User: What is the target?

Expert: It is a bacterial CBS domain-containing protein, possibly just one domain of it.

User: Here are the sequences. Where does the binder sit?

Target: MAAVREVMSETLFTVSPSTTVGEAVALMAQHRVGSMLVMDGTKLAGIFTERDTVRAISQSHDAPSHEVSSWMTQEPMTVGPDEQVEDALKTMLDNGFRHLPVVKDGEVIGIVSIRDLAG

Starting binder: MLSDERKREVAKRKLKELGVNEEDADNILWLFMDMGVPFKKDEEVEKFVKTLVRHYMYYVDRKANQ

Predicted complex (target, then binder):
Amino acid sequence: MAAVREVMSETLFTVSPSTTVGEAVALMAQHRVGSMLVMDGTKLAGIFTERDTVRAISQSHDAPSHEVSSWMTQEPMTVGPDEQVEDALKTMLDNGFRHLPVVKDGEVIGIVSIRDLAG
Amino acid sequence: MLSDERKREVAKRKLKELGVNEEDADNILWLFMDMGVPFKKDEEVEKFVKTLVRHYMYYVDRKANQ
């Protein structure tokens, strides 16, 4: 049984709450990631994902100029690096999340995707 | 529902039609497939890809003009 730290991405891609949806889309595409951590200074304010992008596009044709903070998951659930992959996957499935920030001692140290855990 | 293979094919053709360069098209295609949106018709894929291109280029164009 693997721990979250063994499969997580340690490369963090961050944006601010005022970052536009268009900018977040471009960054996700360019970096080949499905989520952006939304940081307000040093605080994890939220997570903005490819699913949030789909939702924004489906609900508003002017979404590219909207701020990610209007569409993001605020104060997202997190996991610890020593938690089991199976438990993290259950959390994602139970809550409909495809991404979870990994937090140790109050600091974001990584991110896991459902693709990372299912694969 | 369209297969993943058909969605990719239609999206790739649309990106080329829109004149998106190879690097940007590859990035947009990756994100499009990662989203995993179900579609029934090719034209739905085409419309969605056009919207993704608009989002992507909104940022790229603004950076180029700074």

Expert: Its second and third helices lie on a largely nonpolar patch of target helices, including Val25, Ala26, Ala29, Val54 and Ile57. The target's Arg32, Glu50 and Arg115 add charges nearby. All structures and outcomes here are computed, not measured, so real binding may differ.

User: With the starting binder as the template, what does Asp26Gln + Ile28Thr do?

Expert: The calculation strongly disfavors it. Both original residues, in helix 2, only graze the target, Asp26 at Arg32 and Ile28 at Ala29. The new design has no reliable placement, and such faint contacts don't explain why.

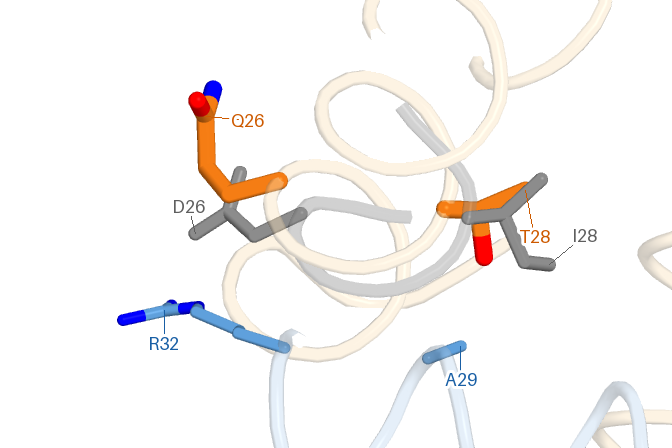
Asp26Gln + Ile28Thr near target Ala29 and Arg32, with old side chains gray, new ones orange and target residues blue. Each close-up shows one of several predicted models, with close polar atoms joined by dashes; the text goes by what most predictions agree on, which may be fewer bonds.

User: And Phe48Tyr + Tyr56Trp, in helix 3?

Expert: This design is much less likely to bind, by the model. Phe48 rests on the target's Ile57, while Tyr56 covers its Ala26, Ala29 and Gln30 and hydrogen-bonds to Gln30. No dependable binding geometry remains. The added hydroxyl or the bulkier ring could be responsible.

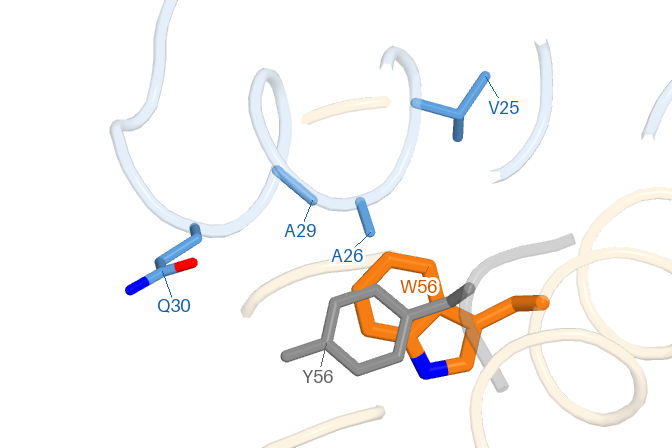
Tyr56Trp beside target Val25, Ala26, Ala29 and Gln30.

User: What about Asn27Tyr + Val37Lys?

Expert: The predicted effect is strongly negative. Asn27 touches the target's Ala29 and Gln30 and hydrogen-bonds to Arg32, while Val37, in a loop, meets target Val54. The model cannot place this design with confidence. A large ring may crowd the first spot, or a charge may suit the second poorly.

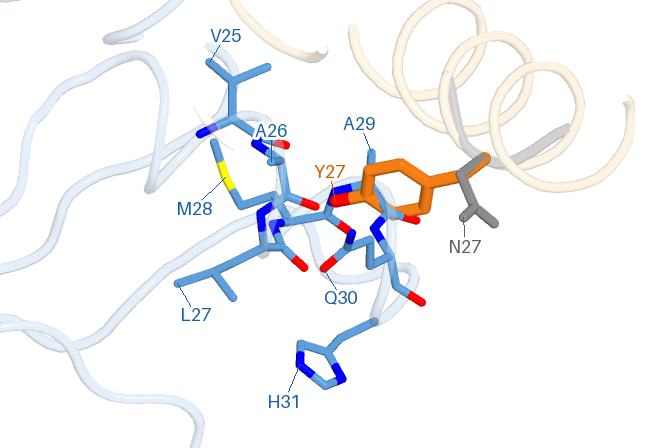
Asn27Tyr, overlaid on the template's pose, near target Ala29 and Gln30.

User: How does Tyr59Ile fare?

Expert: It scores far below the template. Tyr59, in helix 3, lies against the target's Glu23 and Ala26, and with isoleucine the docking becomes uncertain. A shorter, branched side chain probably cannot replace the ring's flat surface.

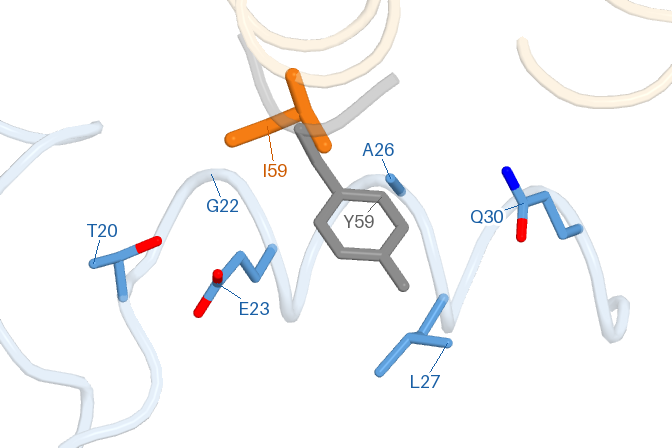
Tyr59Ile near target Gly22, Glu23 and Ala26.

User: What happens with Asp34Tyr?

Expert: It is predicted to bind much more tightly and becomes the template. Asp34, in helix 2, has a salt bridge to the target's Arg115 and a backbone hydrogen bond to Arg98, but sits near the similarly charged Glu50. Tyr34 instead packs against target Gly34, Glu50, His99 and Arg115, with a backbone hydrogen bond to Arg115. Removing repulsion and adding packing apparently outweigh the lost salt bridge.

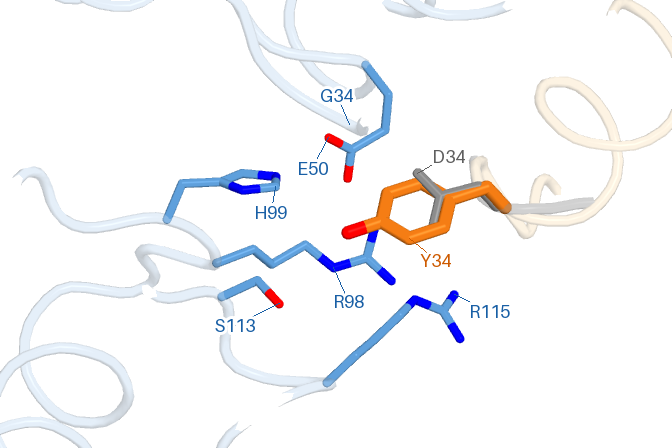
Asp34Tyr among target Gly34, Glu50, Arg98, His99 and Arg115.

User: And His55Phe + Tyr58Trp?

Expert: The calculation favors this pair in helix 3, and it is carried forward. His55 touches the target's Val25, Ile57 and Pro64. Phe55 keeps those and adds Val21, Ala56 and Ala63, a nonpolar pocket that plausibly suits a greasier ring. Trp58 retains target Pro64 and Ser65 but not Thr20. The binder's Phe48 also gains target Val54, and its Leu52 gains Ile57. Neither edit can take the credit alone.

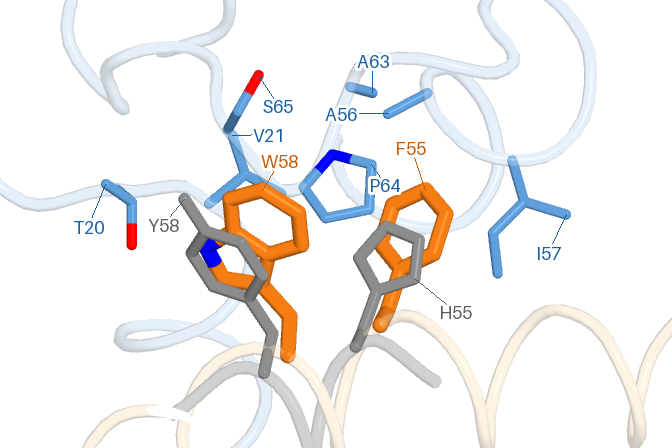
His55Phe + Tyr58Trp with target Val21, Ala56, Ile57, Ala63, Pro64 and Ser65.

User: What does Tyr56Asp + Arg62Gln do?

Expert: By the model, binding becomes far less likely. Asp56 loses all of the tyrosine's contacts with the target's Ala26, Ala29 and Gln30, and nearby packing by the binder's Phe48 and Leu52 thins. Position 62 has no lasting contact either way, so the missing ring is the likelier cause.

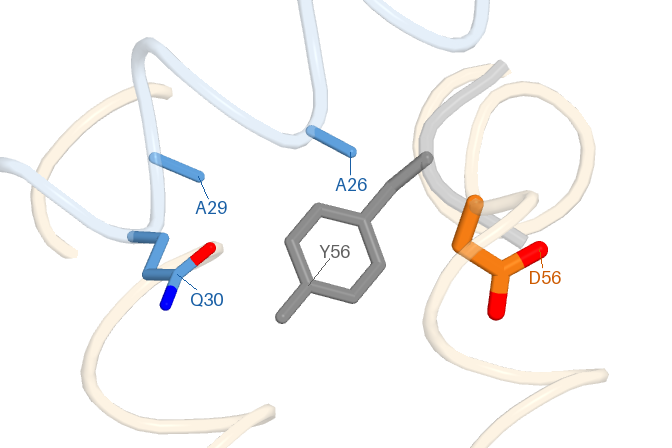
Tyr56Asp opposite target Ala26, Ala29 and Gln30.

User: How about Ile28Val + Leu31Phe?

Expert: The predicted effect is roughly neutral, so the template stays. Leu31, in helix 2, touches only the target's Ala29, whereas Phe31 also reaches Val25, Met28, Glu50 and Thr53. However, Val28 loses a faint touch on Ala29, and the binder's Tyr34 leaves target His99. More contacts need not mean a better design.

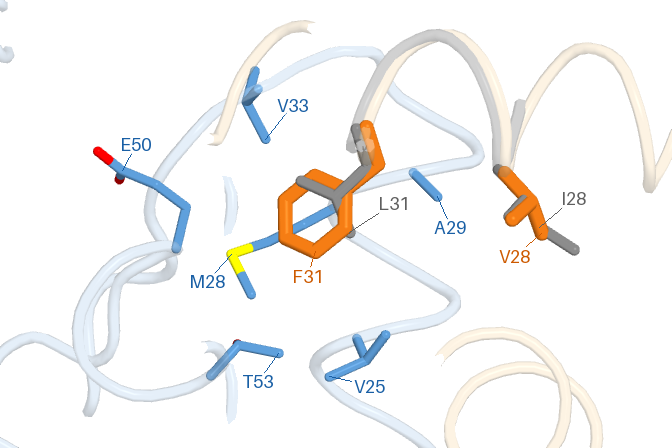
Ile28Val + Leu31Phe near target Val25, Met28, Ala29, Glu50 and Thr53.

User: And Phe55Leu?

Expert: Predicted binding is much weaker. Leucine keeps the target's Val25, Ile57 and Pro64 but misses Val21, Ala56 and Ala63. The binder's Leu52 also loses target Ile57, and its Arg54 loses a hydrogen bond to the backbone of target His61. Being nonpolar seems insufficient without the size to fill the pocket.

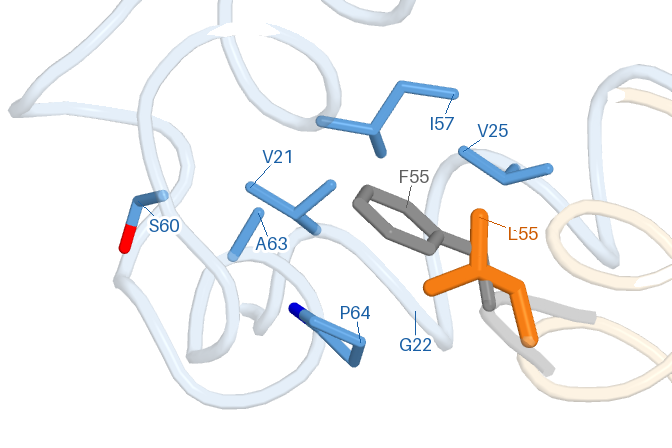
Phe55Leu among target Val21, Val25, Ile57, Ala63 and Pro64.

User: What about Leu31Gln + Phe48Ile?

Expert: The pair is heavily disfavored by the calculation. Leu31 meets the target's Ala29, and Phe48 spans its Val54 and Ile57. With a polar group at one spot and a smaller side chain at the other, no trustworthy complex emerges. Either could be the cause.

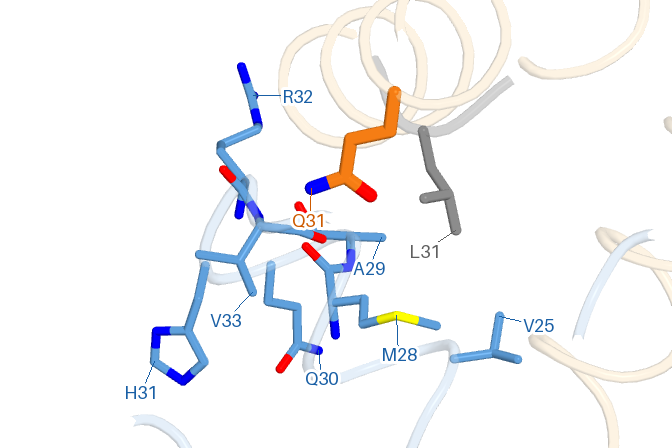
Leu31Gln, superimposed on the template's pose, near target Val25, Met28 and Ala29.

User: How does Trp30Tyr + Leu52Ile do?

Expert: It scores well below the template. Trp30, in helix 2, covers the target's Arg32 and Val33. Tyr30 keeps Arg32 and hydrogen-bonds to its backbone, but loses Val33. Ile52 only brushes target Ile57, which leucine packs against, and the binder's Tyr34 loses its backbone bond to Arg115. The new hydrogen bond apparently cannot offset these losses.

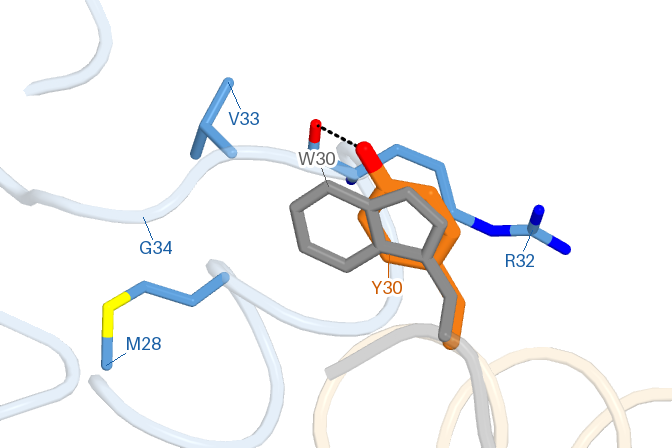
Trp30Tyr beside target Arg32 and Val33.

User: And Met35Thr + Trp58Leu?

Expert: The predicted effect is negative. Met35, in helix 2, stretches over the target's Glu50, Thr53 and Val54, while threonine reaches only Val54. Leu58 keeps target Pro64 but drops Ser65. Both smaller side chains cover less surface, so both may contribute.

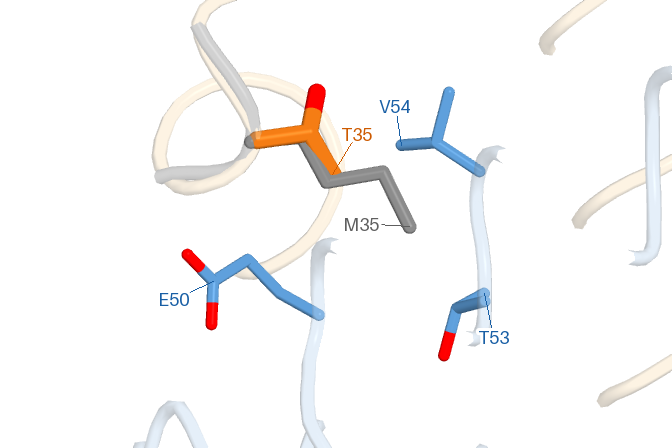
Met35Thr facing target Glu50, Thr53 and Val54.

User: What does Phe55Tyr do?

Expert: It scores about level with the template, which stays. Tyrosine keeps nearly the same pocket contacts, trading packing on the target's Ala56 for a hydrogen bond to its backbone. Compared with leucine, this suggests that the large aromatic ring matters and a hydroxyl is tolerated.

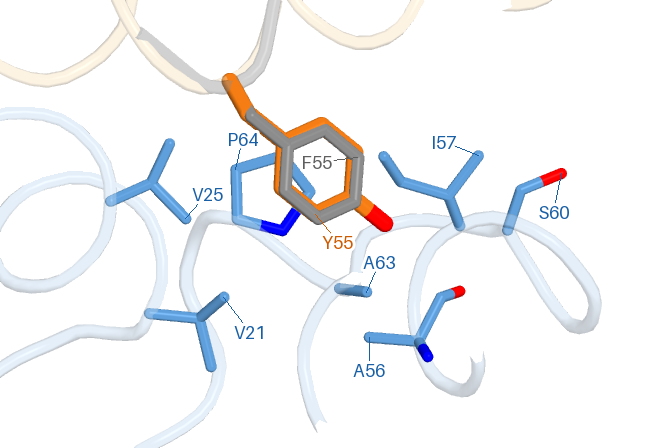
Phe55Tyr among target Val21, Val25, Ala56, Ile57, Ala63 and Pro64.

User: And Asp26Glu?

Expert: The model finds it about equally likely to bind, and the edit is not kept. Either acid only skims the target's Arg32, so the extra length seems to add nothing.

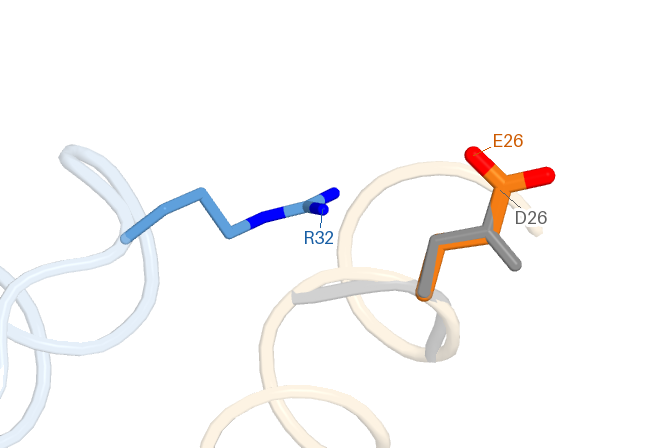
Asp26Glu near target Arg32.

User: What about Asn27Asp + Phe55Leu?

Expert: This design is predicted to bind far more weakly. Asp27 turns the hydrogen bond with the target's Arg32 into a salt bridge, but Leu55 again misses target Val21, Ala56 and Ala63. The binder's Tyr56 also loses its bond to target Gln30. Phe55Leu causes a large drop alone, so the salt bridge's own value is unclear.

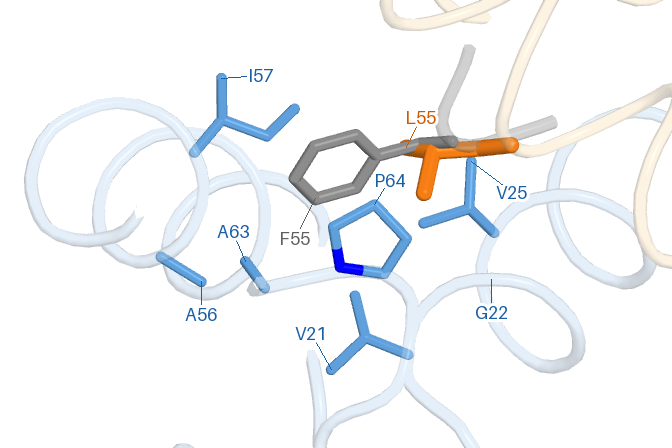
Phe55Leu with target Val21, Gly22, Val25, Ala56, Ile57, Ala63 and Pro64.

User: How does Trp30Glu + Met33Leu fare?

Expert: The calculation disfavors it by a wide margin, and its position on the target is uncertain. Met33 has only a glancing contact with the target's Arg115, so removing the tryptophan from target Arg32 and Val33 is the likelier cause, even though glutamate could in principle pair with arginine.

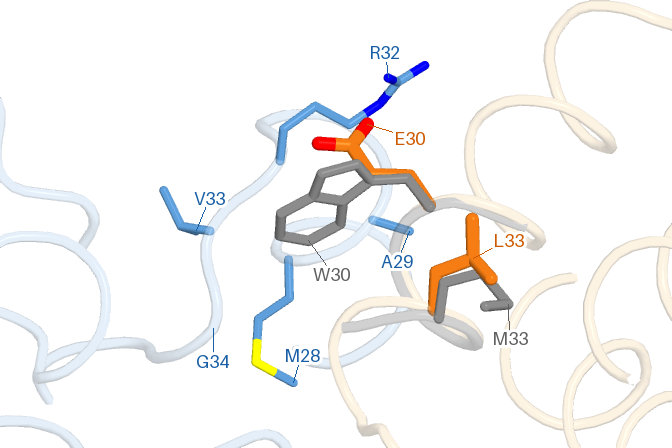
Trp30Glu + Met33Leu, laid over the template's pose, near target Arg32 and Val33.

User: And Val37Leu + Thr51Gln?

Expert: It scores above the template and replaces it. Both positions keep their target partners, Val54 for Leu37 and Ile57 for Gln51, while the binder's Tyr34 switches from packing on target His99 to hydrogen bonding with it. The longer side chains may fit more snugly, but the contacts don't clearly explain the gain or single out either edit.

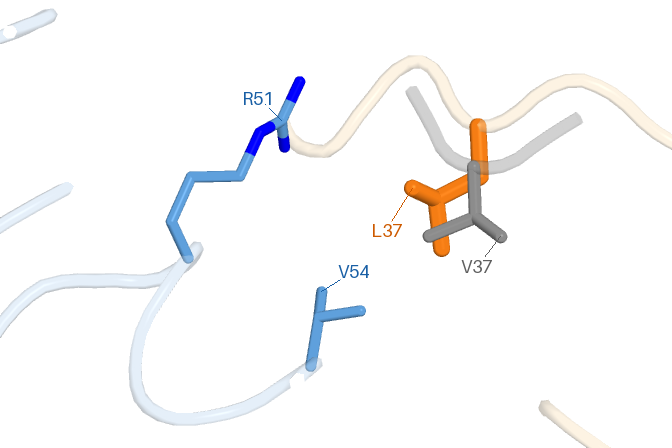
Val37Leu near target Arg51 and Val54.

User: What happens with Trp30Ile?

Expert: The predicted effect is sharply negative, with no convincing docked arrangement. This isolates position 30 and suggests that covering the target's Arg32 and Val33 takes tryptophan's broad ring, not just a nonpolar side chain.

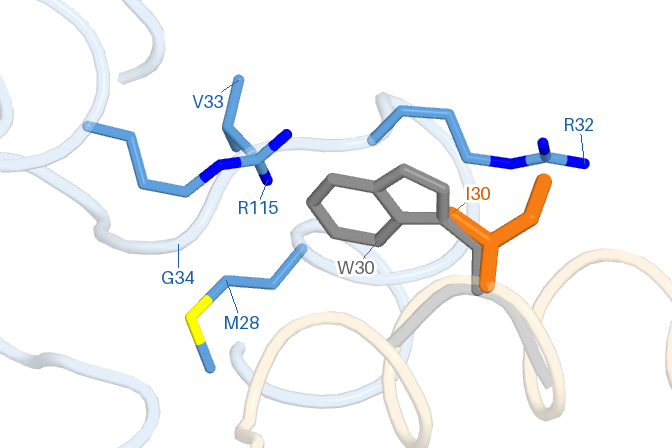
Trp30Ile, placed on the template's pose, near target Arg32, Val33 and Gly34.

User: And Phe48Tyr + Leu52Phe?

Expert: The model rates it much less likely to bind. Tyr48 keeps the target's Ile57 but loses Val54, and Phe52 shifts from target Ile57 to Val25. The binder's Leu31 gains target Met28, but its Tyr34 loses the bond to His99. Extra bulk may disturb the fit around Ile57, though the two edits cannot be separated.

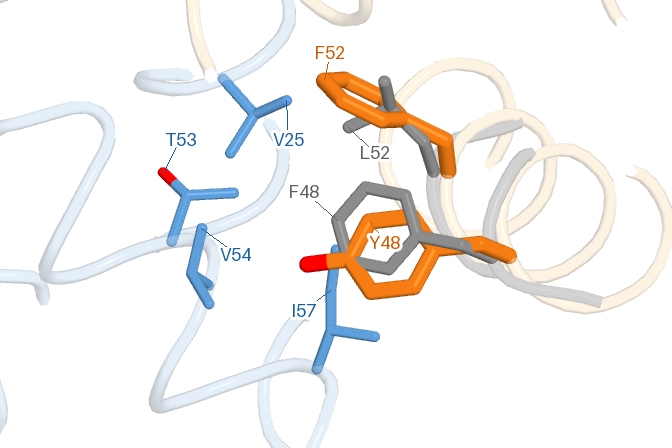
Phe48Tyr + Leu52Phe near target Val25, Thr53, Val54 and Ile57.

User: Which design is best overall?

Expert: The one carrying Asp34Tyr + Val37Leu + Thr51Gln + His55Phe + Tyr58Trp. It scores far above the start, and its interface is predicted with confidence.

Final binder: MLSDERKREVAKRKLKELGVNEEDADNILWLFMYMGLPFKKDEEVEKFVKQLVRFYMWYVDRKANQ

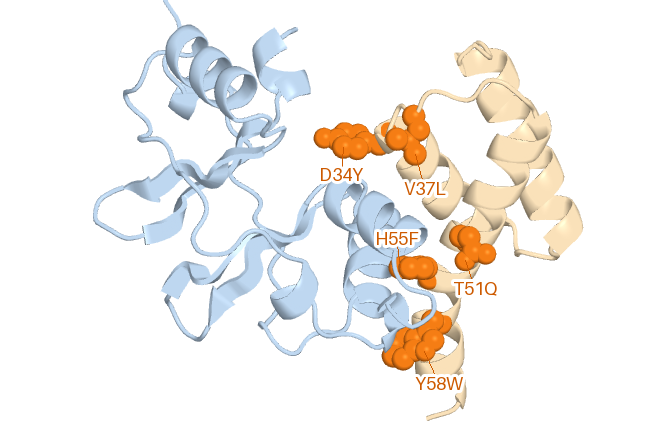
The whole final complex, with the target pale blue, the binder pale orange and side chains that differ from the start as orange spheres.

User: What does this target want from a binder?

Expert: The predictions favor aromatic rings at several binder positions. Single edits support tryptophan at 30 over the target's Arg32 and Val33, tyrosine at 34 between its Glu50, His99 and Arg115, phenylalanine or tyrosine at 55 in the pocket around Val25, Ile57 and Pro64, and tyrosine at 59 against Glu23 and Ala26.

Paired edits give less certain support to the binder's Met35, Leu37, Phe48, Gln51 and Leu52 around target Val54 and Ile57, Tyr56 over Ala29 and Gln30, and Trp58 on Pro64.

The predictions argue against aspartate at binder position 34, near target Glu50, and against replacing the rings at 30, 55 and 59 with smaller aliphatic side chains. They give no sign that an added salt bridge or hydrogen bond makes up for lost packing.